Q: Which surface of the target does this minibinder cover? The target is a DUF559 domain-containing protein, and the binder has 76 residues.

Target sequence: MAHSNINPKTRTRAQTLRRELTKAEQEMWDLLRDFRPRGARFRRETPIGPYIADFAWLSAKIIIEVDGHSHETNDGRRHDKQRDAWLRSQGFKVLRFDNDQVLDNSDYIFITLEAAISRFLKSEGATP

Starting binder: MAIKELDEKGKELIKKFKKSKAKRLVVEAKEGGKNFRFLIIKLKDGSYKILEILDDGFKYREIDEKNKKIIEKYLQ

The two are predicted to dock like this:
């Protein structure tokens, strides 16, 4: 990989950003899978109407979204609001988390997830 | 205030947690009319980190030593 005739810093920075987005989505997936013994059934990249949810538990109508840096613009925020409004009109509860929070504060994210979905979780994890 | 023990639900959750690949578990306990909630986290070295989740559900602190000793009995 160490071909030096291309700007390696620029390529490395772009690769780092992609890896961090992938890491945040992977970290969220790992957090959500910790609830599987308690009956949670989240799926990744789930089509719902015109949108693809990052994570969805369809029977509970719960959607989890991990935001990238594009959501920090006014246009990105308007797109998120329109998407969230439509999903909520279909009966979904949409929980949205910042990329940096997921990576840097995953214990807090887990507690937040548990509180938000607890009424749908089985107390003993009766479903294997 | 310290809990005395976990109920059977909490004991069973910890038992299943220890055998699972899950990294985190929240357990609840009641003592003296107060609900306690603890976050148990598996660490890479095989030990556990235990936090108390505060009443508002958005803050946490390290578990006090009395509660820690009780929870640790179930993690052995």

A: The binder lays its strands across a target helix with a hydrophobic face flanked by acidic residues, and also reaches a second helix and a loop near the C-terminus. All structures and binding verdicts here come from computation, not experiment.

The target's Tyr108, Phe110 and Ile111 form that face, covered by the binder's Val26, Leu39, Ile53, Phe58 and Tyr60. Around it lie the target's Glu27, Asp34, Asp107 and Glu114. Each candidate is built on and compared with the incumbent, the best design so far.

Q: What happens on changing binder Val26 to Lys?

A: Val26, on the first strand, rests against target Phe110 and Glu114. Computed binding goes down, and the candidate has no reliable placement on the target. Lysine could in principle pair with the glutamate, but a long, charged side chain probably fits poorly beside the aromatic ring.

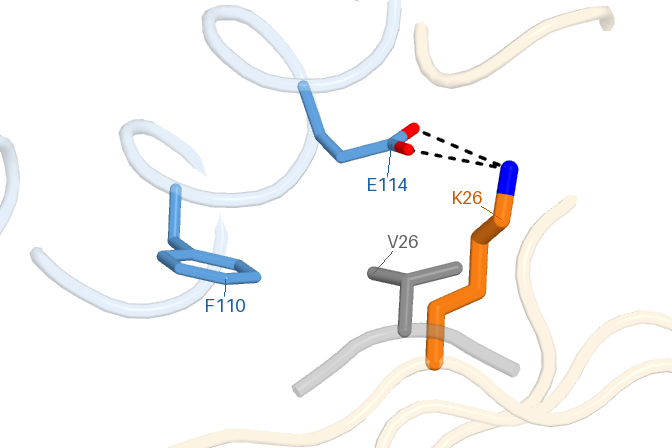
Val26 to Lys, with the old side chain in gray, the new one in orange, and target Phe110 and Glu114 in blue. These views use one predicted model apiece and draw its polar contacts as dashes; some don't hold up in repeat predictions, and the text doesn't count them.

Q: What about Arg37 to Ala with Ile53 to Ala?

A: Arg37, on the second strand, forms a salt bridge with target Glu114, while Ile53, on the third, meets target Ile111. The pair is predicted to be deleterious. No dependable binding arrangement emerges; losing the charge pair, the hydrophobic bulk or both could be responsible.

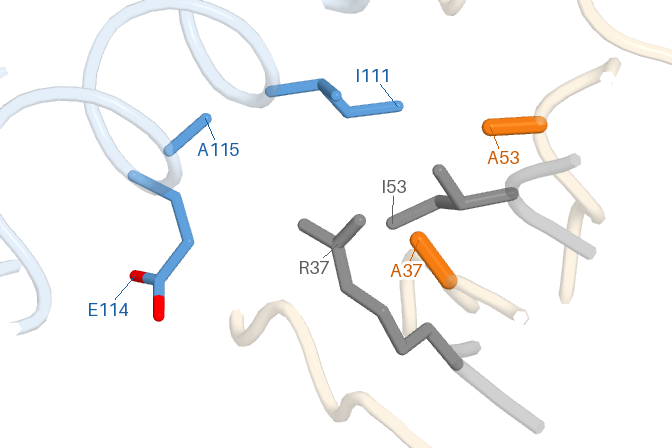
Arg37 to Ala and Ile53 to Ala, with target Ile111, Glu114 and Ala115.

Q: And Ile41 to Arg with Phe58 to Pro?

A: Ile41, on the second strand, only grazes target Asp107, and Phe58, in a loop, lies against target Tyr108. Computed binding goes up sharply, making this the incumbent. Arg41 forms a salt bridge with target Asp107, while Pro58 nestles against target Tyr108, Ile111 and Thr112. Binder Arg24 and Leu51 also gain packing against target Ser106 and Asp107, respectively. Proline's compact ring may fit the helix while stiffening the loop, though this candidate cannot separate the two changes.

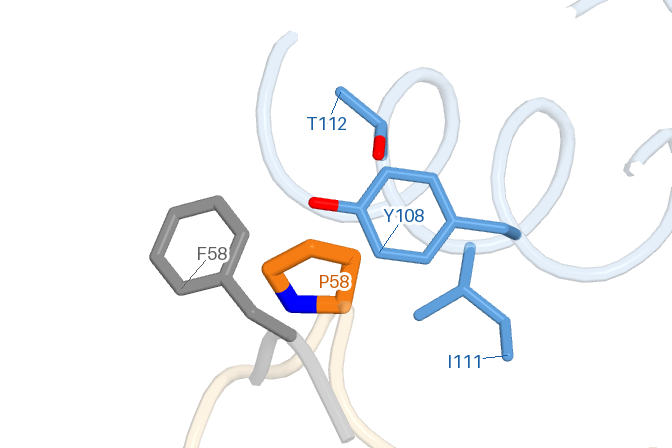
Phe58 to Pro, with target Tyr108, Ile111 and Thr112.

Q: How does Ile53 to Phe fare alongside Asp56 to Pro?

A: Ile53 contacts target Ile111, and the loop residue Asp56 brushes target Ala115. This candidate is predicted to bind worse. Phe53 still meets target Ile111 and Pro56 makes no lasting contact, but the binder shifts, drawing its Pro58 away from target Ile111 and Thr112. Extra bulk or a more constrained loop may disturb the fit.

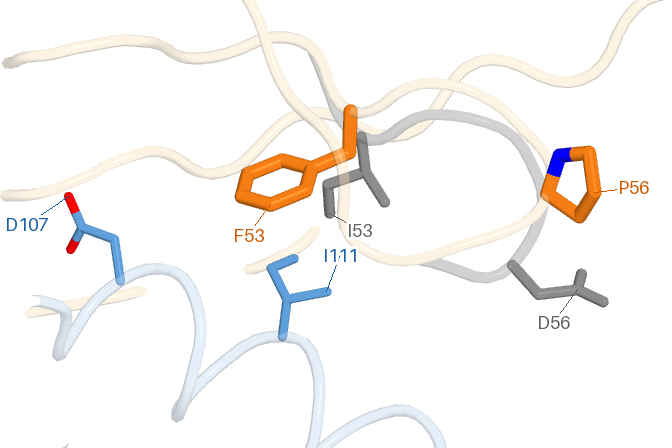
Ile53 to Phe and Asp56 to Pro, with target Asp107 and Ile111.

Q: Suppose the changes are Arg24 to Leu and Ile53 to Leu?

A: Arg24, on the first strand, lies against target Leu31 and Phe110, hydrogen-bonds to target Ser106 and pairs with target Asp107. It also has a backbone hydrogen bond with target Asp34. Ile53 touches target Ile111. The modelled interface deteriorates severely, leaving the binder's position uncertain. Leucine cannot reproduce arginine's polar side-chain contacts, a plausible cause, although the change at 53 may contribute.

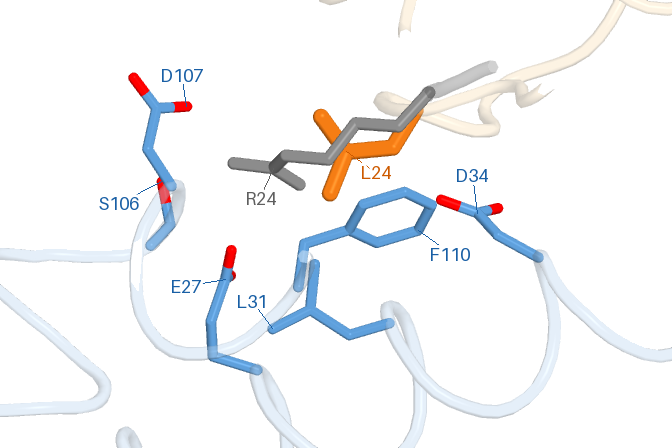
Arg24 to Leu, with target Glu27, Leu31, Asp34, Ser106, Asp107 and Phe110.

Q: What comes of Lys23 to Asn with Arg41 to Tyr?

A: Lys23, in a loop, has a backbone hydrogen bond with target Asp34, and Arg41 pairs with target Asp107. The result is expected to be a weaker binder. Asn23 keeps the backbone bond, and Tyr41 replaces the salt bridge with a hydrogen bond. The binder moves: its Arg24 gains a salt bridge with target Asp34 but loses packing against target Ser106, and its Leu39 leaves target Asp107. Removing two positive charges near an acidic surface may be the cost.

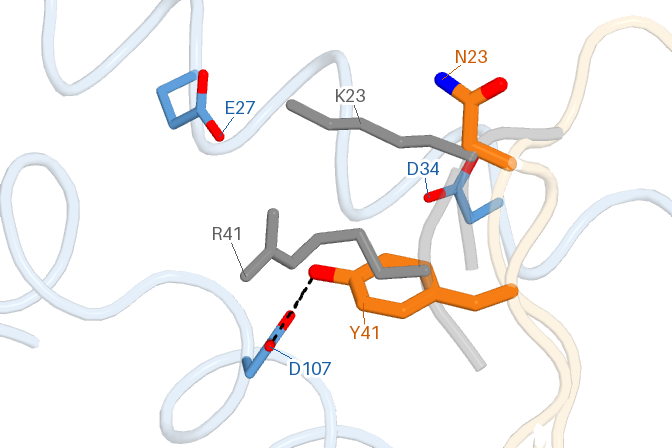
Arg41 to Tyr and Lys23 to Asn, with target Glu27, Asp34 and Asp107.

Q: And if Arg41 to Tyr comes with Ile53 to Ala?

A: The old residues engage target Asp107 and Ile111, respectively. Computed binding goes down steeply. Ala53 retains its contact, but Tyr41 hardly reaches the aspartate. In the shifted complex, binder Arg24 abandons target Ser106 and Asp107, joining binder Lys23 in pairing with target Asp30. The new salt bridges apparently do not make up for the disrupted fit.

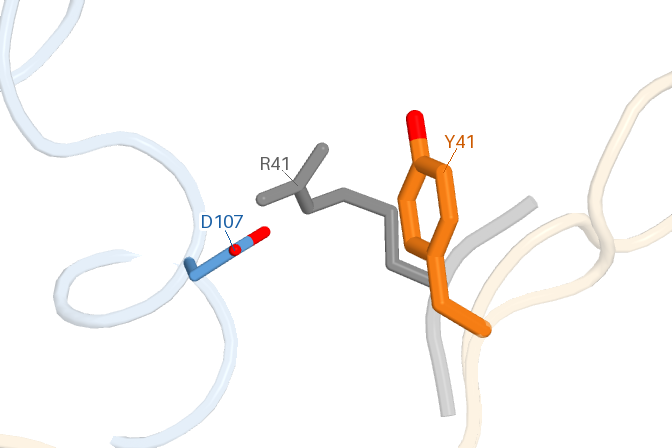
Arg41 to Tyr, with target Asp107.

Q: What do Pro58 to Glu and Asp64 to Tyr do?

A: Pro58 sits against target Tyr108, Ile111 and Thr112, whereas Asp64, also in a loop, has no regular partner on the target. Together they are predicted to be strongly deleterious. Neither new residue holds a contact, and the binder shifts, its Tyr60 losing target Tyr108 and Ile111. Lost hydrophobic packing around position 58 is the likelier cause.

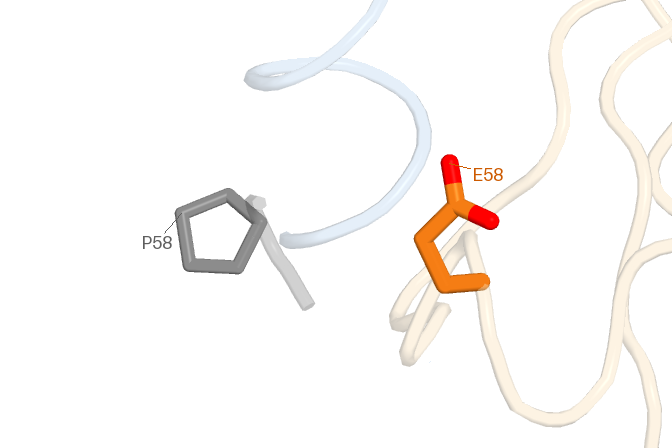
Pro58 to Glu, with the old binder overlaid on the new pose and no target residue close enough to draw.

Q: How about Arg41 to Val with Leu43 to Lys?

A: Arg41 has its salt bridge with target Asp107; Leu43, on the same strand, has no consistent target contact. The modelled interface improves, and both changes pass into the incumbent. Val41 only skims the aspartate and Lys43 finds no steady partner, but binder Lys49 now pairs with target Asp107. That acid can apparently take its positive partner from another position. Which change supplies the gain is unresolved.

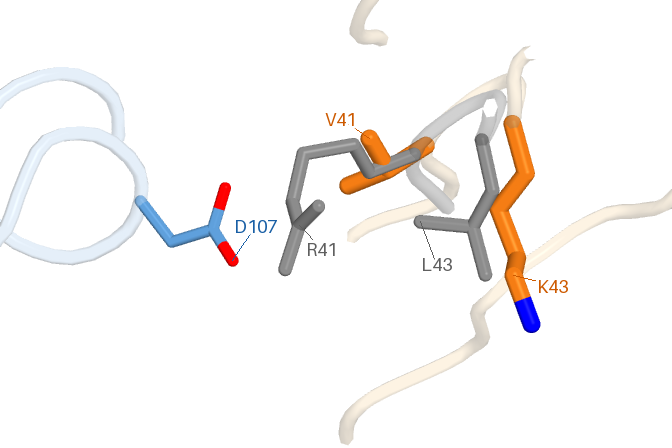
Arg41 to Val and Leu43 to Lys, with target Asp107.

Q: What does Asp56 to Asn do?

A: Asp56 has no stable target contact in this incumbent. Computed binding goes down. Asn56 has none either; elsewhere, binder Arg24 gains a salt bridge with target Glu27, and binder Ala22 loses touch with target Asp34. These contacts do not clearly explain the result.

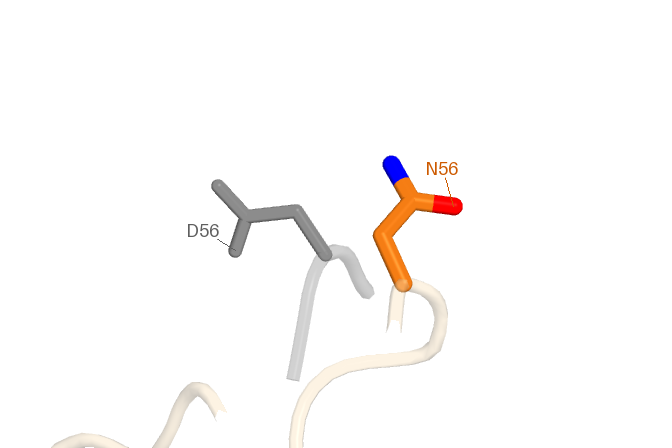
Asp56 to Asn, with no target residue near enough to show.

Q: And Leu13 to Arg?

A: Leu13, on the first helix, leans against the target's loop residues Arg38, Ser123 and Glu124. The candidate is predicted to bind worse. Arg13 gives up that packing and sits close to target Arg38, so repulsion between like charges probably adds to the loss of fit.

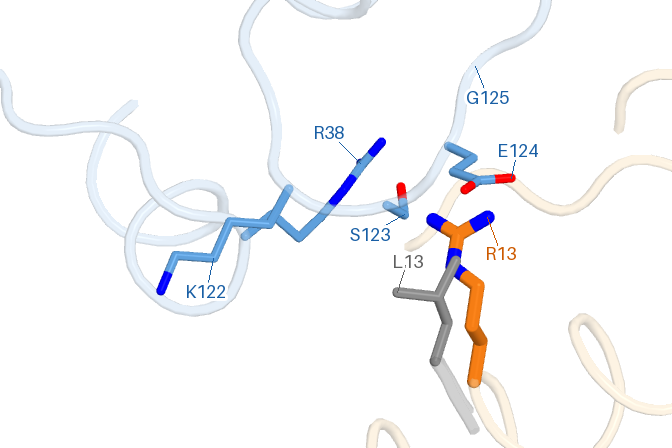
Leu13 to Arg, with target Arg38 and Lys122 through Gly125.

Q: What follows from Asp7 to Lys with Pro58 to Lys?

A: Asp7, in a loop, has no lasting target contact, while Pro58 covers target Tyr108, Ile111 and Thr112. This is expected to be a much weaker binder. It settles differently, with Lys7 just brushing target Pro128, Lys58 scarcely reaching target Tyr108, and binder Tyr60 losing target Asp107. A flexible, charged lysine seems a poor substitute for the proline ring, though its effect is not isolated.

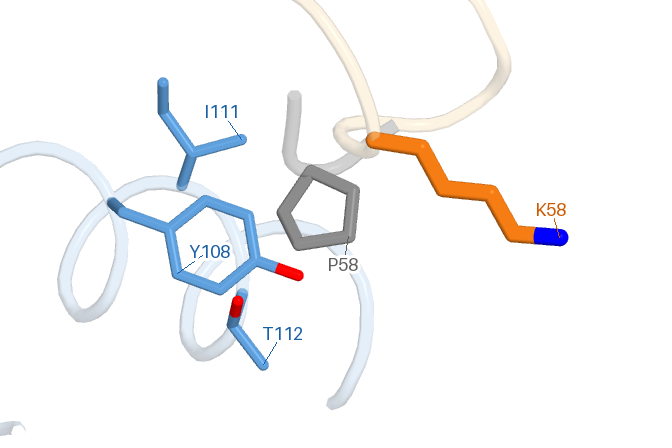
Pro58 to Lys, with target Tyr108, Ile111 and Thr112.

Q: What about Val26 to Tyr with Tyr60 to Pro?

A: Val26 meets target Phe110 and Glu114; Tyr60, on the fourth strand, lies across target Asp107, Tyr108 and Ile111. Computed binding goes down greatly, and no trustworthy complex emerges. Tyrosine may crowd position 26, while proline removes an aromatic surface and a backbone hydrogen-bond donor from a strand. Either could do the damage.

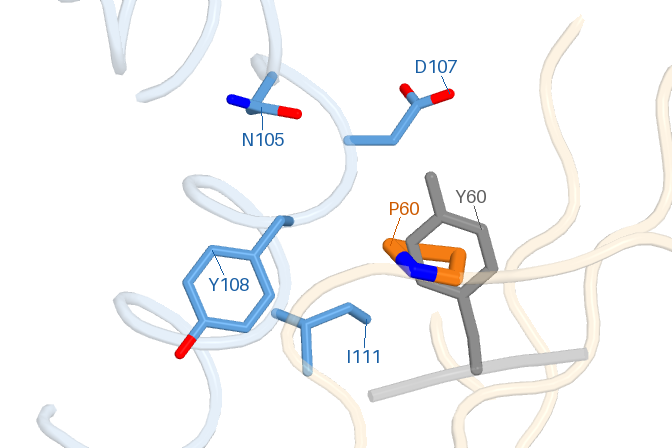
Tyr60 to Pro, with target Asn105, Asp107, Tyr108 and Ile111.

Q: How do Leu13 to Ile and Pro58 to Lys fare together?

A: Leu13 touches target Arg38, Ser123 and Glu124, and Pro58 touches target Tyr108, Ile111 and Thr112. The modelled interface deteriorates markedly. Ile13 holds no steady contact, Lys58 only grazes target Tyr108, and binder Tyr60 again loses target Asp107. Packing thins at two separate sites, and both losses may matter.

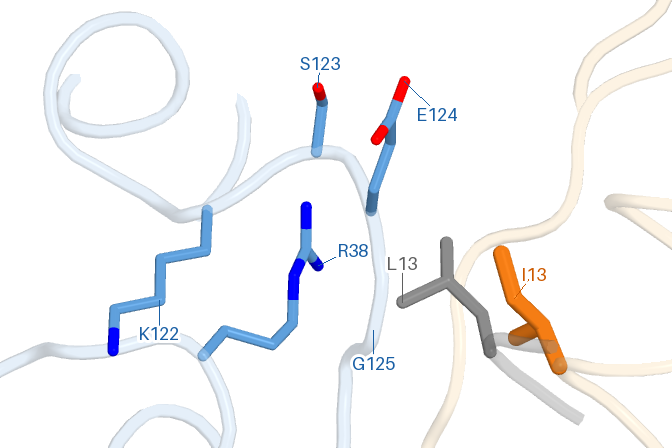
Leu13 to Ile, with target Arg38 and Lys122 through Gly125.

Q: And Leu13 to Arg with Arg24 to Gln?

A: Leu13 rests on the target's loops, while Arg24 links target Leu31 and Asp34 on one helix with Ser106, Asp107 and Phe110 on the other. The candidate is predicted to bind far worse and cannot be placed reliably. The drop exceeds that for Leu13 to Arg alone, suggesting that shorter, neutral glutamine cannot stand in for Arg24.

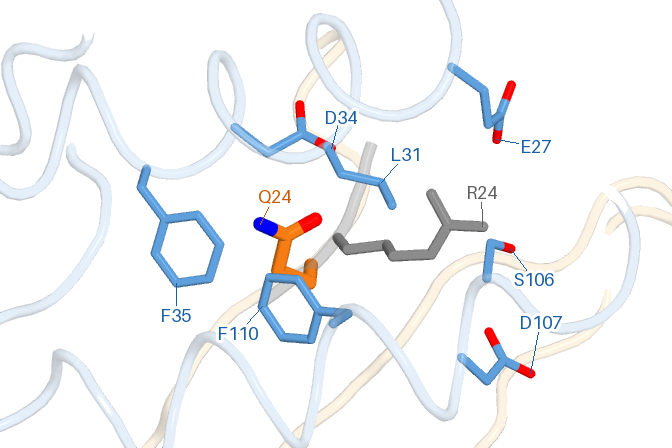
Arg24 to Gln, with target residues including Glu27, Leu31, Asp34, Ser106, Asp107 and Phe110.

Q: What does Leu13 to Ile do by itself?

A: Leu13 starts against target Arg38, Ser123 and Glu124. The change is predicted to be deleterious. Ile13 keeps only a glancing contact with target Glu124. Binder Ala22 also loses target Asp34, and binder Val26 loses target Phe110 and Glu114. Isoleucine is similarly hydrophobic but branches nearer the backbone, so shape appears to matter here.

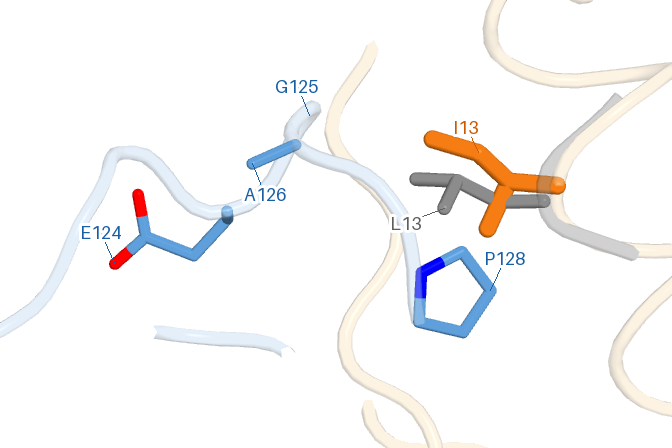
Leu13 to Ile, with the old binder overlaid on the new pose beside target Glu124, Gly125, Ala126 and Pro128.

Q: And Pro58 to Glu by itself?

A: Pro58 fits against target Tyr108, Ile111 and Thr112. Computed binding goes down sharply. Glu58 makes no persistent contact, and binder Tyr60 loses target Asp107. This isolates position 58: together with the lysine candidates, it suggests that the site favors a compact, rigid, nonpolar residue over a long side chain of either charge.

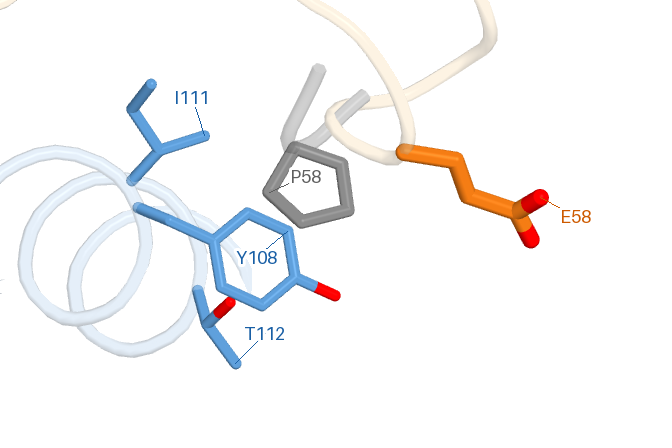
Pro58 to Glu, with target Tyr108, Ile111 and Thr112.

Q: What happens with Phe17 to Trp?

A: Phe17, on the first helix, has no regular contact with the target. The change is predicted to be beneficial and joins the incumbent. Trp17 has none either, but binder Ala22 now reaches target Pro37, and binder Arg24 gains a salt bridge with target Glu27 and packing against target Asp34. The larger ring may adjust the binder's internal packing, an indirect effect that the contacts cannot establish.

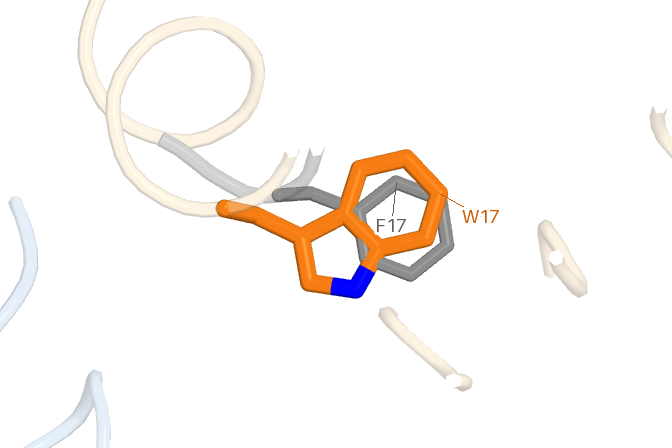
Phe17 to Trp, with no target residue close enough to appear.

Q: Which design comes out best overall?

A: The best is the one just described: MAIKELDEKGKELIKKWKKSKAKRLVVEAKEGGKNFRFLIVKKKDGSYKILEILDDGPKYREIDEKNKKIIEKYLQ

Relative to the start, it carries Phe17 to Trp, Ile41 to Val, Leu43 to Lys and Phe58 to Pro. It is predicted to bind far better, with a confidently modelled interface.

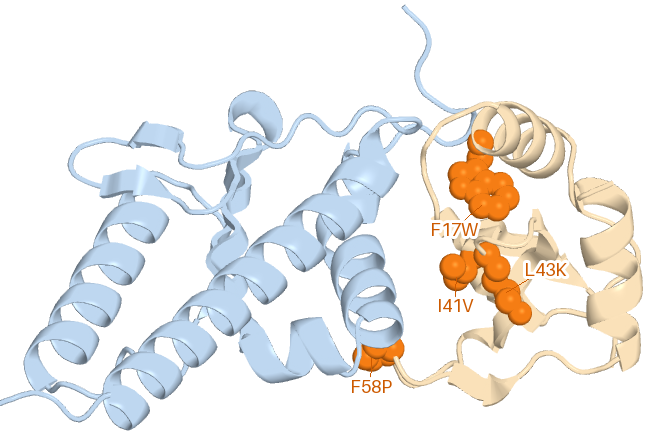
The whole final complex, with the target in pale blue, the binder in pale orange and the side chains that differ from the start as orange spheres.

Q: So what does this target want from a binder?

A: The predictions favor close hydrophobic cover over target Tyr108, Phe110 and Ile111, supplied by the binder's aliphatic Val26, Leu39 and Ile53, aromatic Tyr60 and compact Pro58. Around that patch they favor positive partners for the acids: binder Arg24 reaches target Glu27, Asp34 and Asp107, and binder Lys49 also pairs with target Asp107. Binder Ala22 and Lys23 add packing and a backbone hydrogen bond at target Asp34, while binder Leu13 suits the target's loops. Binder Trp17 and the combination of Val41 and Lys43 seem to help indirectly.

On the binder, the predictions argue against lysine or glutamate at 58, lysine at 26, arginine or isoleucine at 13, and asparagine at 56. Replacing Arg24, Ile53 or Tyr60, or putting tyrosine at 41, also looks unfavorable, though that evidence comes only from paired changes.